Designing a nanobody against a DUF6922 domain protein

The target is a DUF6922 domain-containing protein from Bacteroidota, and the sequence used here may be just one domain of it. The site is largely helical, with nonpolar side chains bordered by polar groups and loops.

Target sequence: MNTPKPHITDLSSHIFWDTDINSLDFESDAKLITHRVLEYGVLSDWQLIKKFYGLPKIKEIAVSLRTLDDVTLAFLCTIFHLQKTDFRCYRLRQSTGNSWTY

The binder is a nanobody of 121 residues, and both chains are numbered sequentially, without an antibody numbering scheme.

Starting design: QVQLQESGGGLVQAGGSLRLSCAASGTGFSIYLMGWYRQAPGKEREFVAAIWEDGFAFYADSVKGRFTISRDNAKNTVYLQMNSLKPEDTAVYYCAVTVLSYRTDERYRYWGQGTQVTVSS

Structure prediction before any mutation:
């Protein structure tokens, strides 16, 4: 036994304000968990999902997200060596302009 | 609560350099992200640079290679070295820190009052 499998309660509780954290599954809820950690988590939350999911899975999820804050986007571009145009959230932002359409 | 004290702004000719500082003080929190944002007249506030508590730094594309962010965790102070300044860098620069309150376990971002940087052509 080297490192125990992380539990959902090992993540900061403040990022799941609208969900019963005990109803979440690390595997099946990976997209939600990753989005919340990226937008609202602290460094230890990031390190935990990086260890458990791995960078390739996080990259796949991150580029598919509809919304990311500018600082989060800059961080992800840096660590994955990507451009803003590689992200769905940035392309959606460019295509909608000042439109109210989602 | 967190108090932020910014310094280092001013007027400089294109090609010149400025160094911004921002010291965070207060108790009851840990600071995990420190950074700089800027807002030019008629534009929205935009991200410039940020640095994690472990020293990992990242930048907006428009400033990469010209600006360097650093922090001194013992002093809770973040610095922005701005080199090769351009008129397009003219803006109010805001220090921002992201903390986690020990008491509420909640994440907060605090903003400085801003410091004017003006780059003349």
């Amino acid at each position: 036994m080297n490192t125990p499998k992380p539990h959902i309660t090992d993540l900061s509780s403040h990022i799941f304000w609208d969900t019963d954290i005990n109803s979440l599954d690390f595997e099946s809820d990976a997209k939600l968990i990753t989005h919340r950690v990226l937008e609202y988590g602290v460094l230890s939350d990031w390190q935990l999902i990086k260890k458990f999911y791995g960078l390739p899975k996080i990259k796949e999820i991150a580029v598919s997200l509809r919304t990311l804050d500018d600082v989060t986007l800059a961080f992800l571009c840096t660590i994955f060596h990507l451009q803003k145009t590689d992200f769905r959230c940035y392309r959606l932002r460019q295509s909608t302009g000042n439109s109210w359409t989602y | 609560q967190v108090q932020l004290q910014e310094s280092g702004g001013g007027l400089v000719q294109a090609g010149g350099s400025l160094r911004l500082s921002c010291a965070a003080s207060g108790t009851g929190f840990s600071i995990y992200l420190m950074g700089w944002y800027r807002q030019a007249p008629g534009k929205e506030r935009e991200f410039v640079a940020a640095i994690w508590e472990d020293g990992f730094a990242f930048y907006a594309d428009s400033v990469k290679g010209r600006f360097t962010i650093s922090r001194d965790n013992a002093k809770n102070t973040v610095y922005l070295q701005m080199n090769s300044l351009k008129p397009e860098d003219t803006a109010v620069y805001y220090c921002a820190v992201t903390v986690l309150s020990y008491r509420t376990d909640e994440r907060y971002r605090y903003w400085g009052q801003g410091t004017q940087v003006t780059v003349s052509s």

All structures and binding outcomes here are computational predictions, and none has been measured. Each variant carries one substitution and is compared with the current lead, the best design so far, which at first is the starting design.

R109H, in the binder's CDR3 loop, is strongly disfavored by the calculation. Arg109 only grazes the target's Asp69 and Val71, yet the histidine variant has no reliable predicted pose. Histidine is shorter and mostly neutral, so a lost attraction to Asp69 may be responsible.

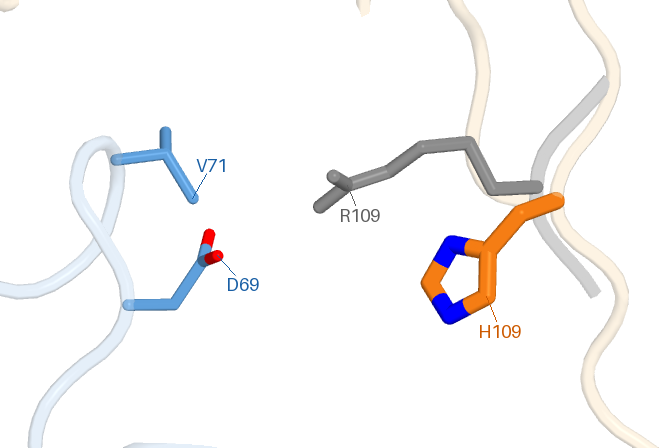
R109H overlaid on the earlier pose near Asp69 and Val71, with the old side chain gray, the new one orange and target residues blue. In every panel, a dashed line is a polar contact in that particular model; the discussion ignores those that don't recur across predictions.

R107E, also in CDR3, fares far worse than the current lead. Arg107 hydrogen bonds to the backbone of the target's Glu39 and Tyr40 and rests against Tyr40. The variant cannot be placed with confidence, perhaps because glutamate cannot donate those bonds and brings negative charge near Glu39.

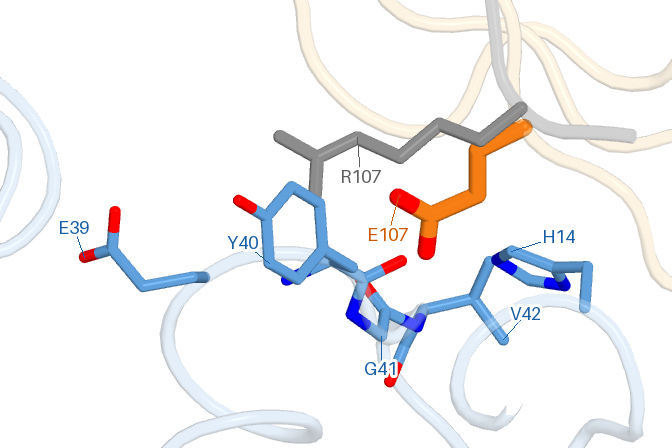
R107E on the earlier pose, with the target's His14, Glu39, Tyr40, Gly41 and Val42.

The calculation heavily disfavors Y32P, in CDR1. Tyr32 lies against the target's Val42, while the proline variant has no dependable pose. Proline removes the aromatic ring and restricts the backbone, and either could unsettle this contact.

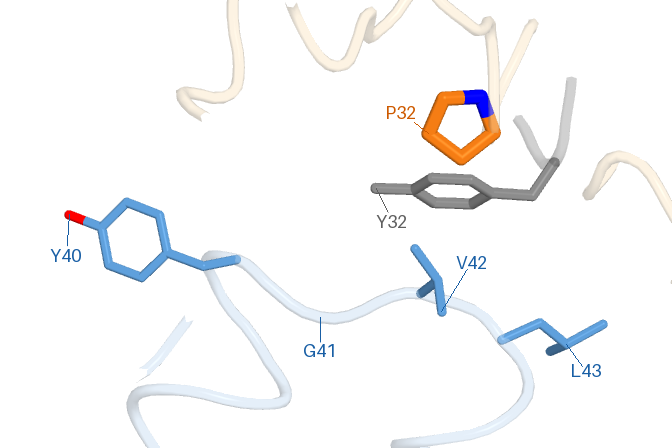
Y32P beside the target's Tyr40, Gly41, Val42 and Leu43.

F58I, in CDR2, is disfavored by a wide margin. Phe58 covers a helical patch formed by the target's Val71, Ala74, Phe75 and Thr78, and with isoleucine the pose becomes uncertain. A branched side chain, though hydrophobic, probably cannot cover the patch as a flat ring does.

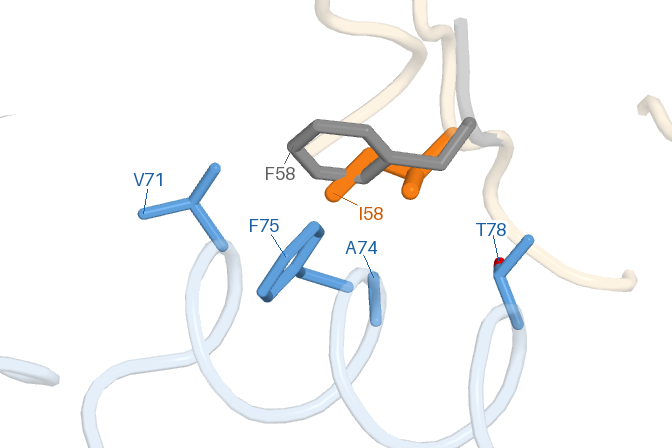
F58I on the earlier pose, facing the target's Val71, Ala74, Phe75 and Thr78.

With D54Y, another CDR2 substitution, predicted binding drops sharply. Asp54 sits against the target's Leu43, which might seem a good partner for tyrosine, but no trustworthy pose emerges. The ring may be too bulky, or the loop may need aspartate to hold its turn.

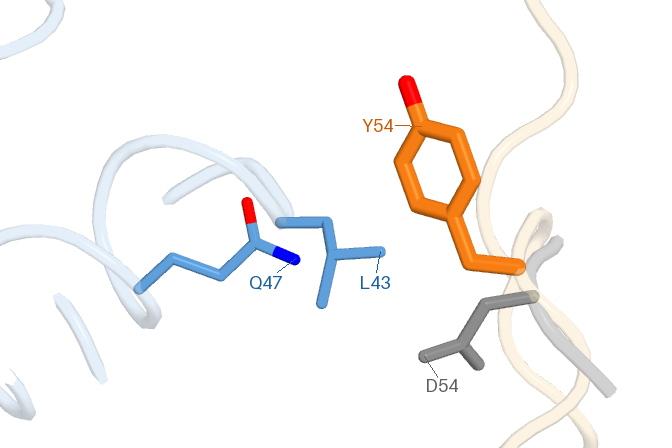
D54Y near the target's Leu43 and Gln47.

Y32W is disfavored by the calculation, though less severely than proline was. Tryptophan keeps an aromatic ring where Tyr32 meets the target's Val42, but leaves the pose in doubt. Its larger shape or the missing hydroxyl may matter.

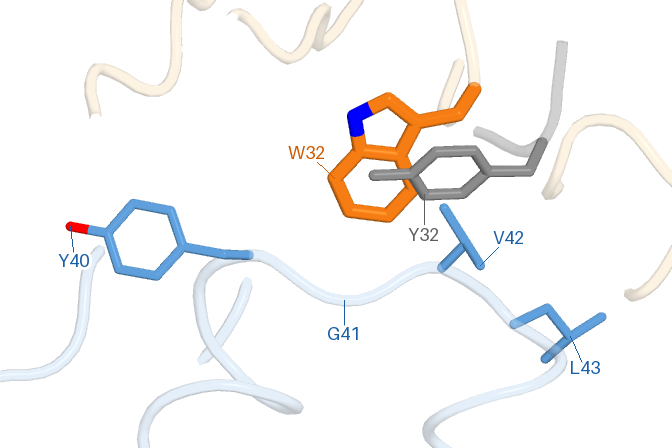
Y32W with the target's Tyr40, Gly41, Val42 and Leu43.

The calculation disfavors Y32K as well. A flexible, charged chain replaces the ring on the target's Val42, and the variant has no convincing placement. Lysine is plausibly a poor cover for this nonpolar side chain.

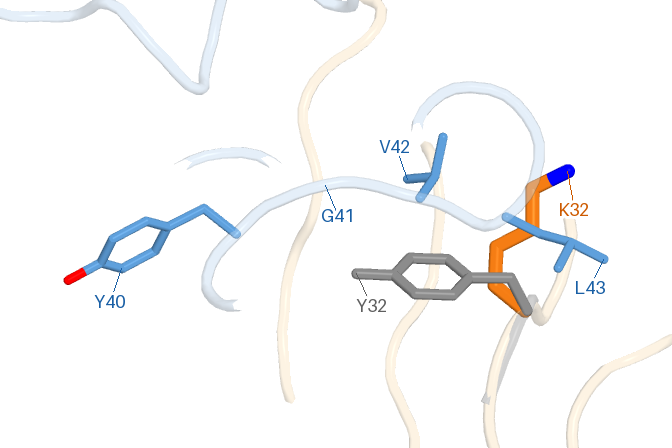
Y32K on the earlier pose, alongside the target's Tyr40, Gly41, Val42 and Leu43.

D105E, in CDR3, is neither favored nor disfavored, so the current lead stays. Asp105 brushes the target's Ser13 and His14, and the longer glutamate forms a hydrogen bond to Ser13. That extra bond brings no evident predicted gain.

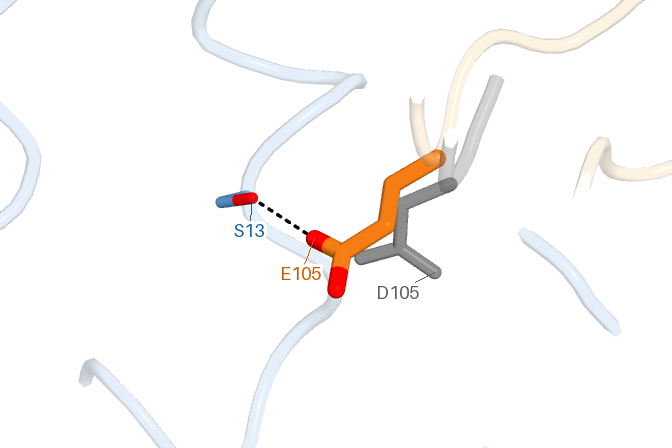
D105E next to the target's Ser13.

F58W is favored by the calculation and becomes the current lead. Trp58 keeps phenylalanine's contacts with the target's Val71, Ala74, Phe75 and Thr78 and adds a hydrogen bond to the Val71 backbone. The indole seems to suit this helix by combining a broad nonpolar face with an NH donor.

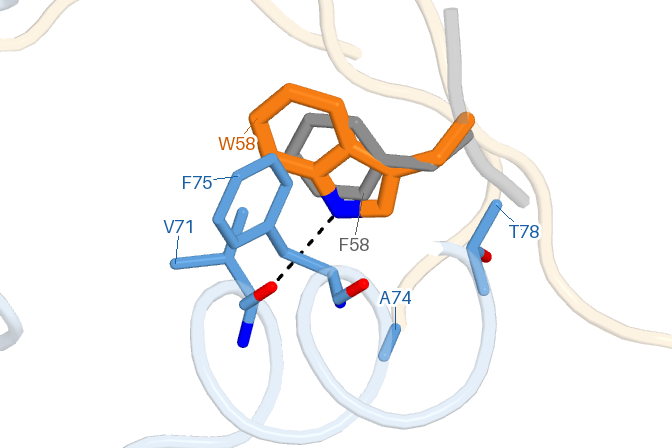
F58W against the target's Val71, Ala74, Phe75 and Thr78.

F56Y, nearby in CDR2, is strongly disfavored. Phe56 nestles against the target's Phe75 and Ile79, and adding just a hydroxyl leaves no reliable pose. The polar group may lack room or a partner in these hydrophobic surroundings.

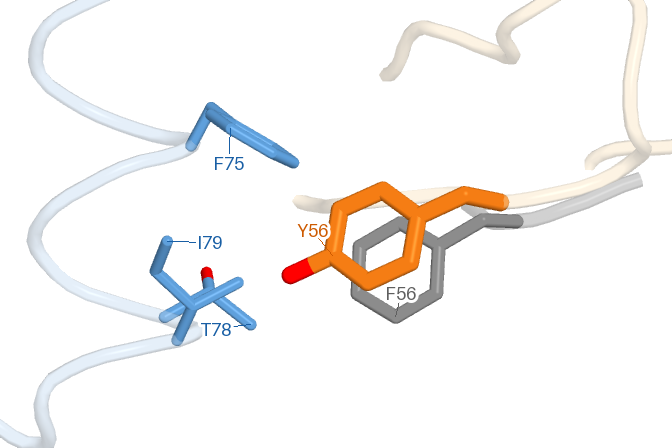
F56Y on the earlier pose, with the target's Phe75, Thr78 and Ile79.

The calculation puts Y32L far behind the current lead. In that lead, Tyr32 hydrogen bonds to the backbone of the target's Gly41 as well as touching Val42, whereas the leucine variant cannot be confidently positioned. Taken together, the substitutions here suggest that tyrosine's particular pairing of ring and hydroxyl matters.

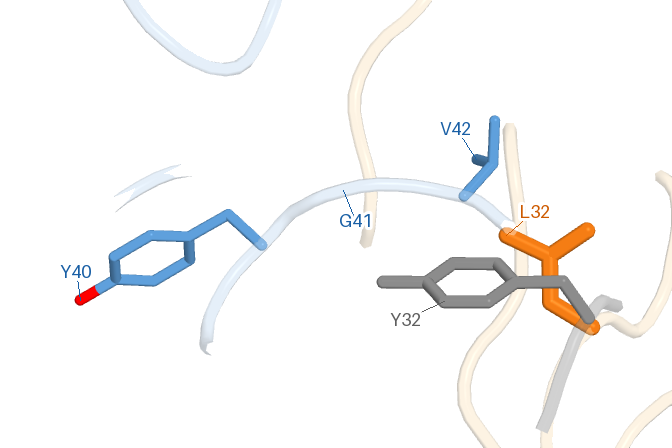
Y32L beside the target's Tyr40, Gly41 and Val42.

W58N is heavily disfavored by the calculation. Asparagine could in principle donate a hydrogen bond to the target's Val71, as Trp58 does, but it has little surface to lay across Ala74, Phe75 and Thr78. The pose is uncertain, and the result, like that for isoleucine, points to a need for an aromatic face.

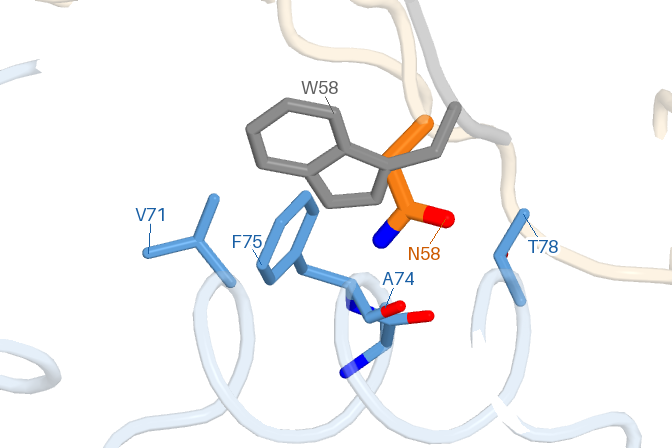
W58N on the earlier pose, opposite the target's Val71, Ala74, Phe75 and Thr78.

For R109N, the prediction is much poorer. In the current lead, Arg109 forms a salt bridge with the target's Asp69. Short, neutral asparagine cannot reproduce it, which may be why the variant finds no dependable pose.

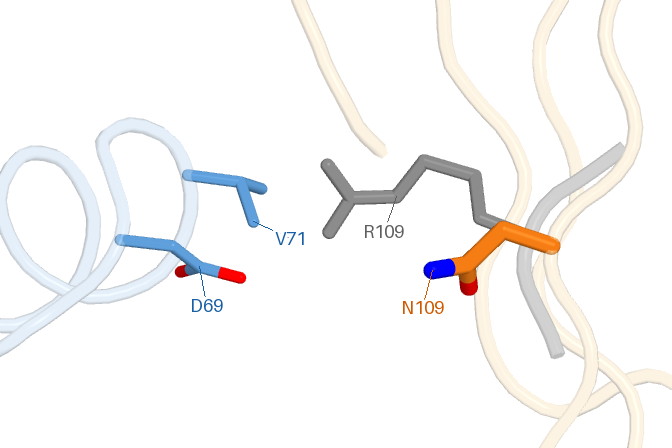
R109N on the earlier pose, near the target's Asp69 and Val71.

The calculation strongly disfavors A50V, in CDR2. Ala50 makes only glancing contact with the target's Val71, and the valine variant has no credible placement. So light a contact explains little, though the added bulk might crowd the neighboring aromatic side chains.

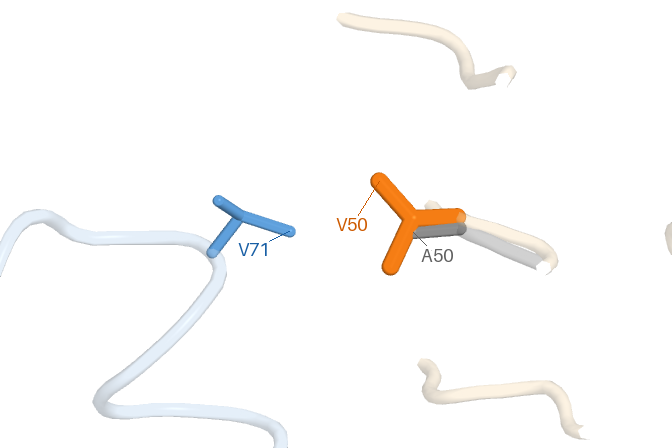
A50V on the earlier pose, beside the target's Val71.

R107Y is disfavored, and by a large amount. Here Arg107 hydrogen bonds to the backbone of the target's Glu39, leans on Tyr40 and forms a salt bridge with Asp69. With tyrosine the pose is unresolved, possibly because a rigid ring fits badly where a flexible chain could adapt.

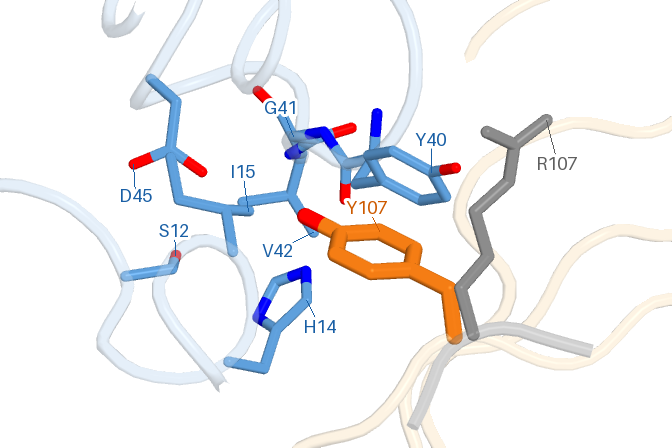
R107Y on the earlier pose, among the target's Ser12, His14, Ile15, Tyr40, Gly41, Val42 and Asp45.

The calculation puts R109S far below the current lead. Serine has neither the reach nor the charge for Arg109's salt bridge to the target's Asp69, and no reliable pose results. This agrees with histidine and asparagine in suggesting that a long, positive side chain belongs here.

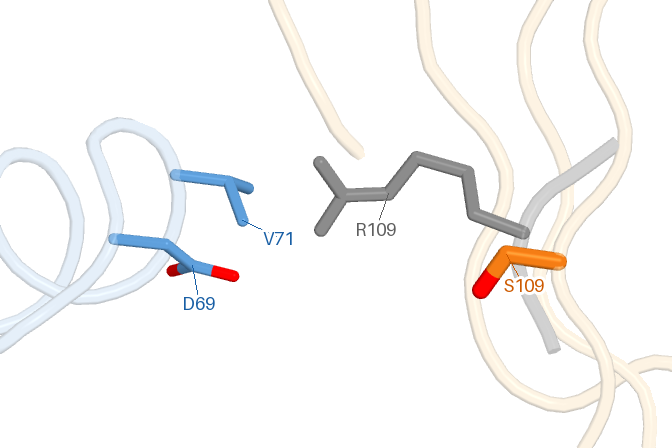
R109S on the earlier pose, with the target's Asp69 and Val71.

D105N is favored by the calculation and joins Trp58 in the current lead. Asp105 by now hydrogen bonds to the target's Ser13 and rests on His14, while Asn105 shows only the Ser13 bond. The contacts do not explain the gain, but since glutamate made no difference, removing the negative charge is a plausible cause.

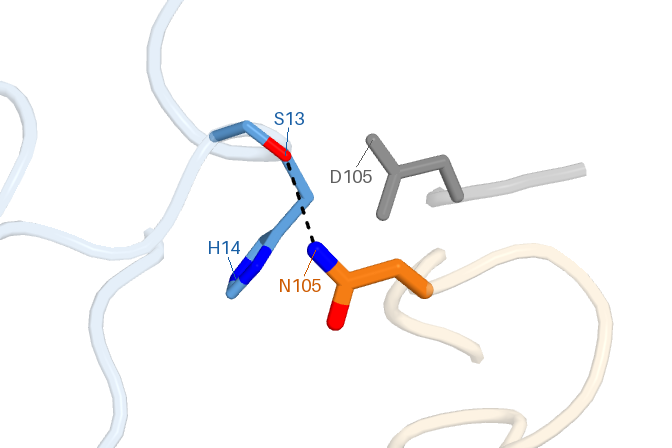
D105N next to the target's Ser13 and His14.

The calculation favors R107S, which is carried into the current lead. In the preceding model, Arg107 merely lies against the target's Tyr40, and Ser107 just skims His14. Elsewhere, the binder's Tyr32 gains a hydrogen bond to the Tyr40 backbone. A small, neutral residue may let the loops settle closer in a way glutamate and tyrosine would not, although those were tried in earlier leads.

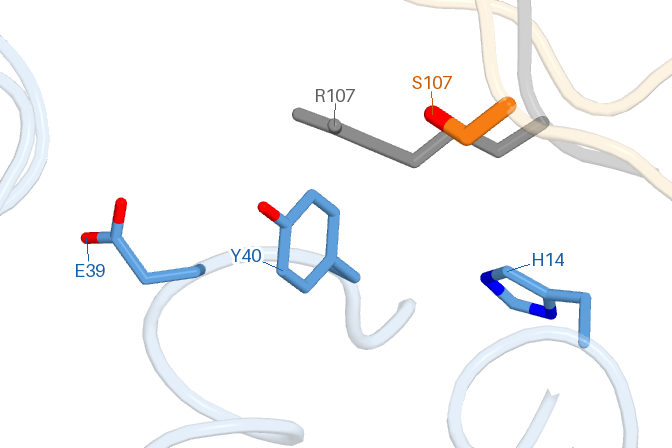
R107S with the target's His14, Glu39 and Tyr40.

N105D, which restores the original aspartate, is disfavored by the calculation. Both residues hydrogen bond to the target's Ser13, but the contact that Asn105 makes with His14 in the current lead is lost. The reversal supports the idea that a neutral amide suits this spot better than an acid.

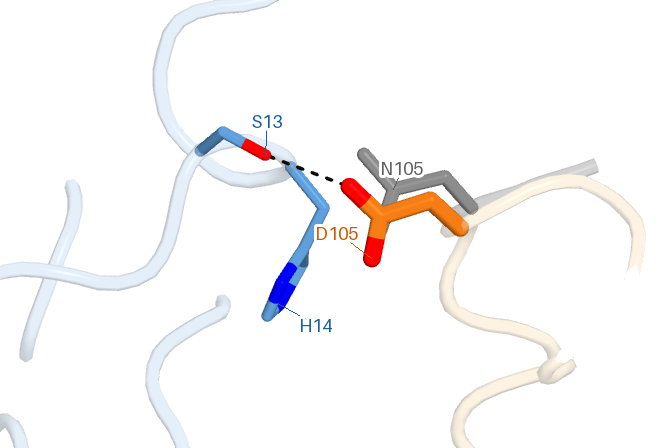
N105D beside the target's Ser13 and His14.

The best design overall carries F58W, D105N and R107S. The calculation favors it far above the starting design, and its predicted interface is confident.

Final design: QVQLQESGGGLVQAGGSLRLSCAASGTGFSIYLMGWYRQAPGKEREFVAAIWEDGFAWYADSVKGRFTISRDNAKNTVYLQMNSLKPEDTAVYYCAVTVLSYRTNESYRYWGQGTQVTVSS

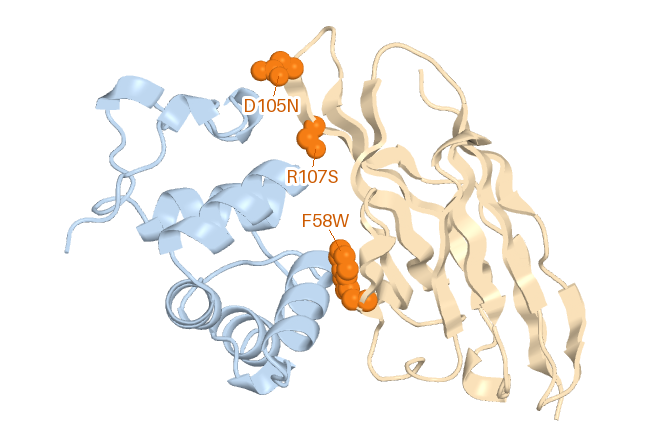
The final complex, with the target pale blue, the binder pale orange and side chains that differ from the start shown as orange spheres.

On this target, the predictions favor aromatic cover for the helical patch running from Val71 to Ile79. The binder's Trp58 supplies a broad ring and a backbone hydrogen bond, Phe56 meets the target's Phe75 and Ile79, and framework Phe47 rests on Val71 and Ala74. The binder's Tyr32 pairs contact on the target's Val42 with a hydrogen bond to the adjacent backbone. Its Trp52 and Asp54 meet the target's Leu43, and its Leu100 meets His14, though Phe47, Trp52 and Leu100 were never varied.

In CDR3, the predictions favor arginine at 109 opposite the target's Asp69, neutral asparagine at 105 beside Ser13 and His14, and small serine at 107. They argue against extra bulk at binder positions 50 and 54, a hydroxyl at 56, nonaromatic residues at 58, an acid at 105, and glutamate or tyrosine at 107, as well as every replacement tried for Tyr32 or Arg109.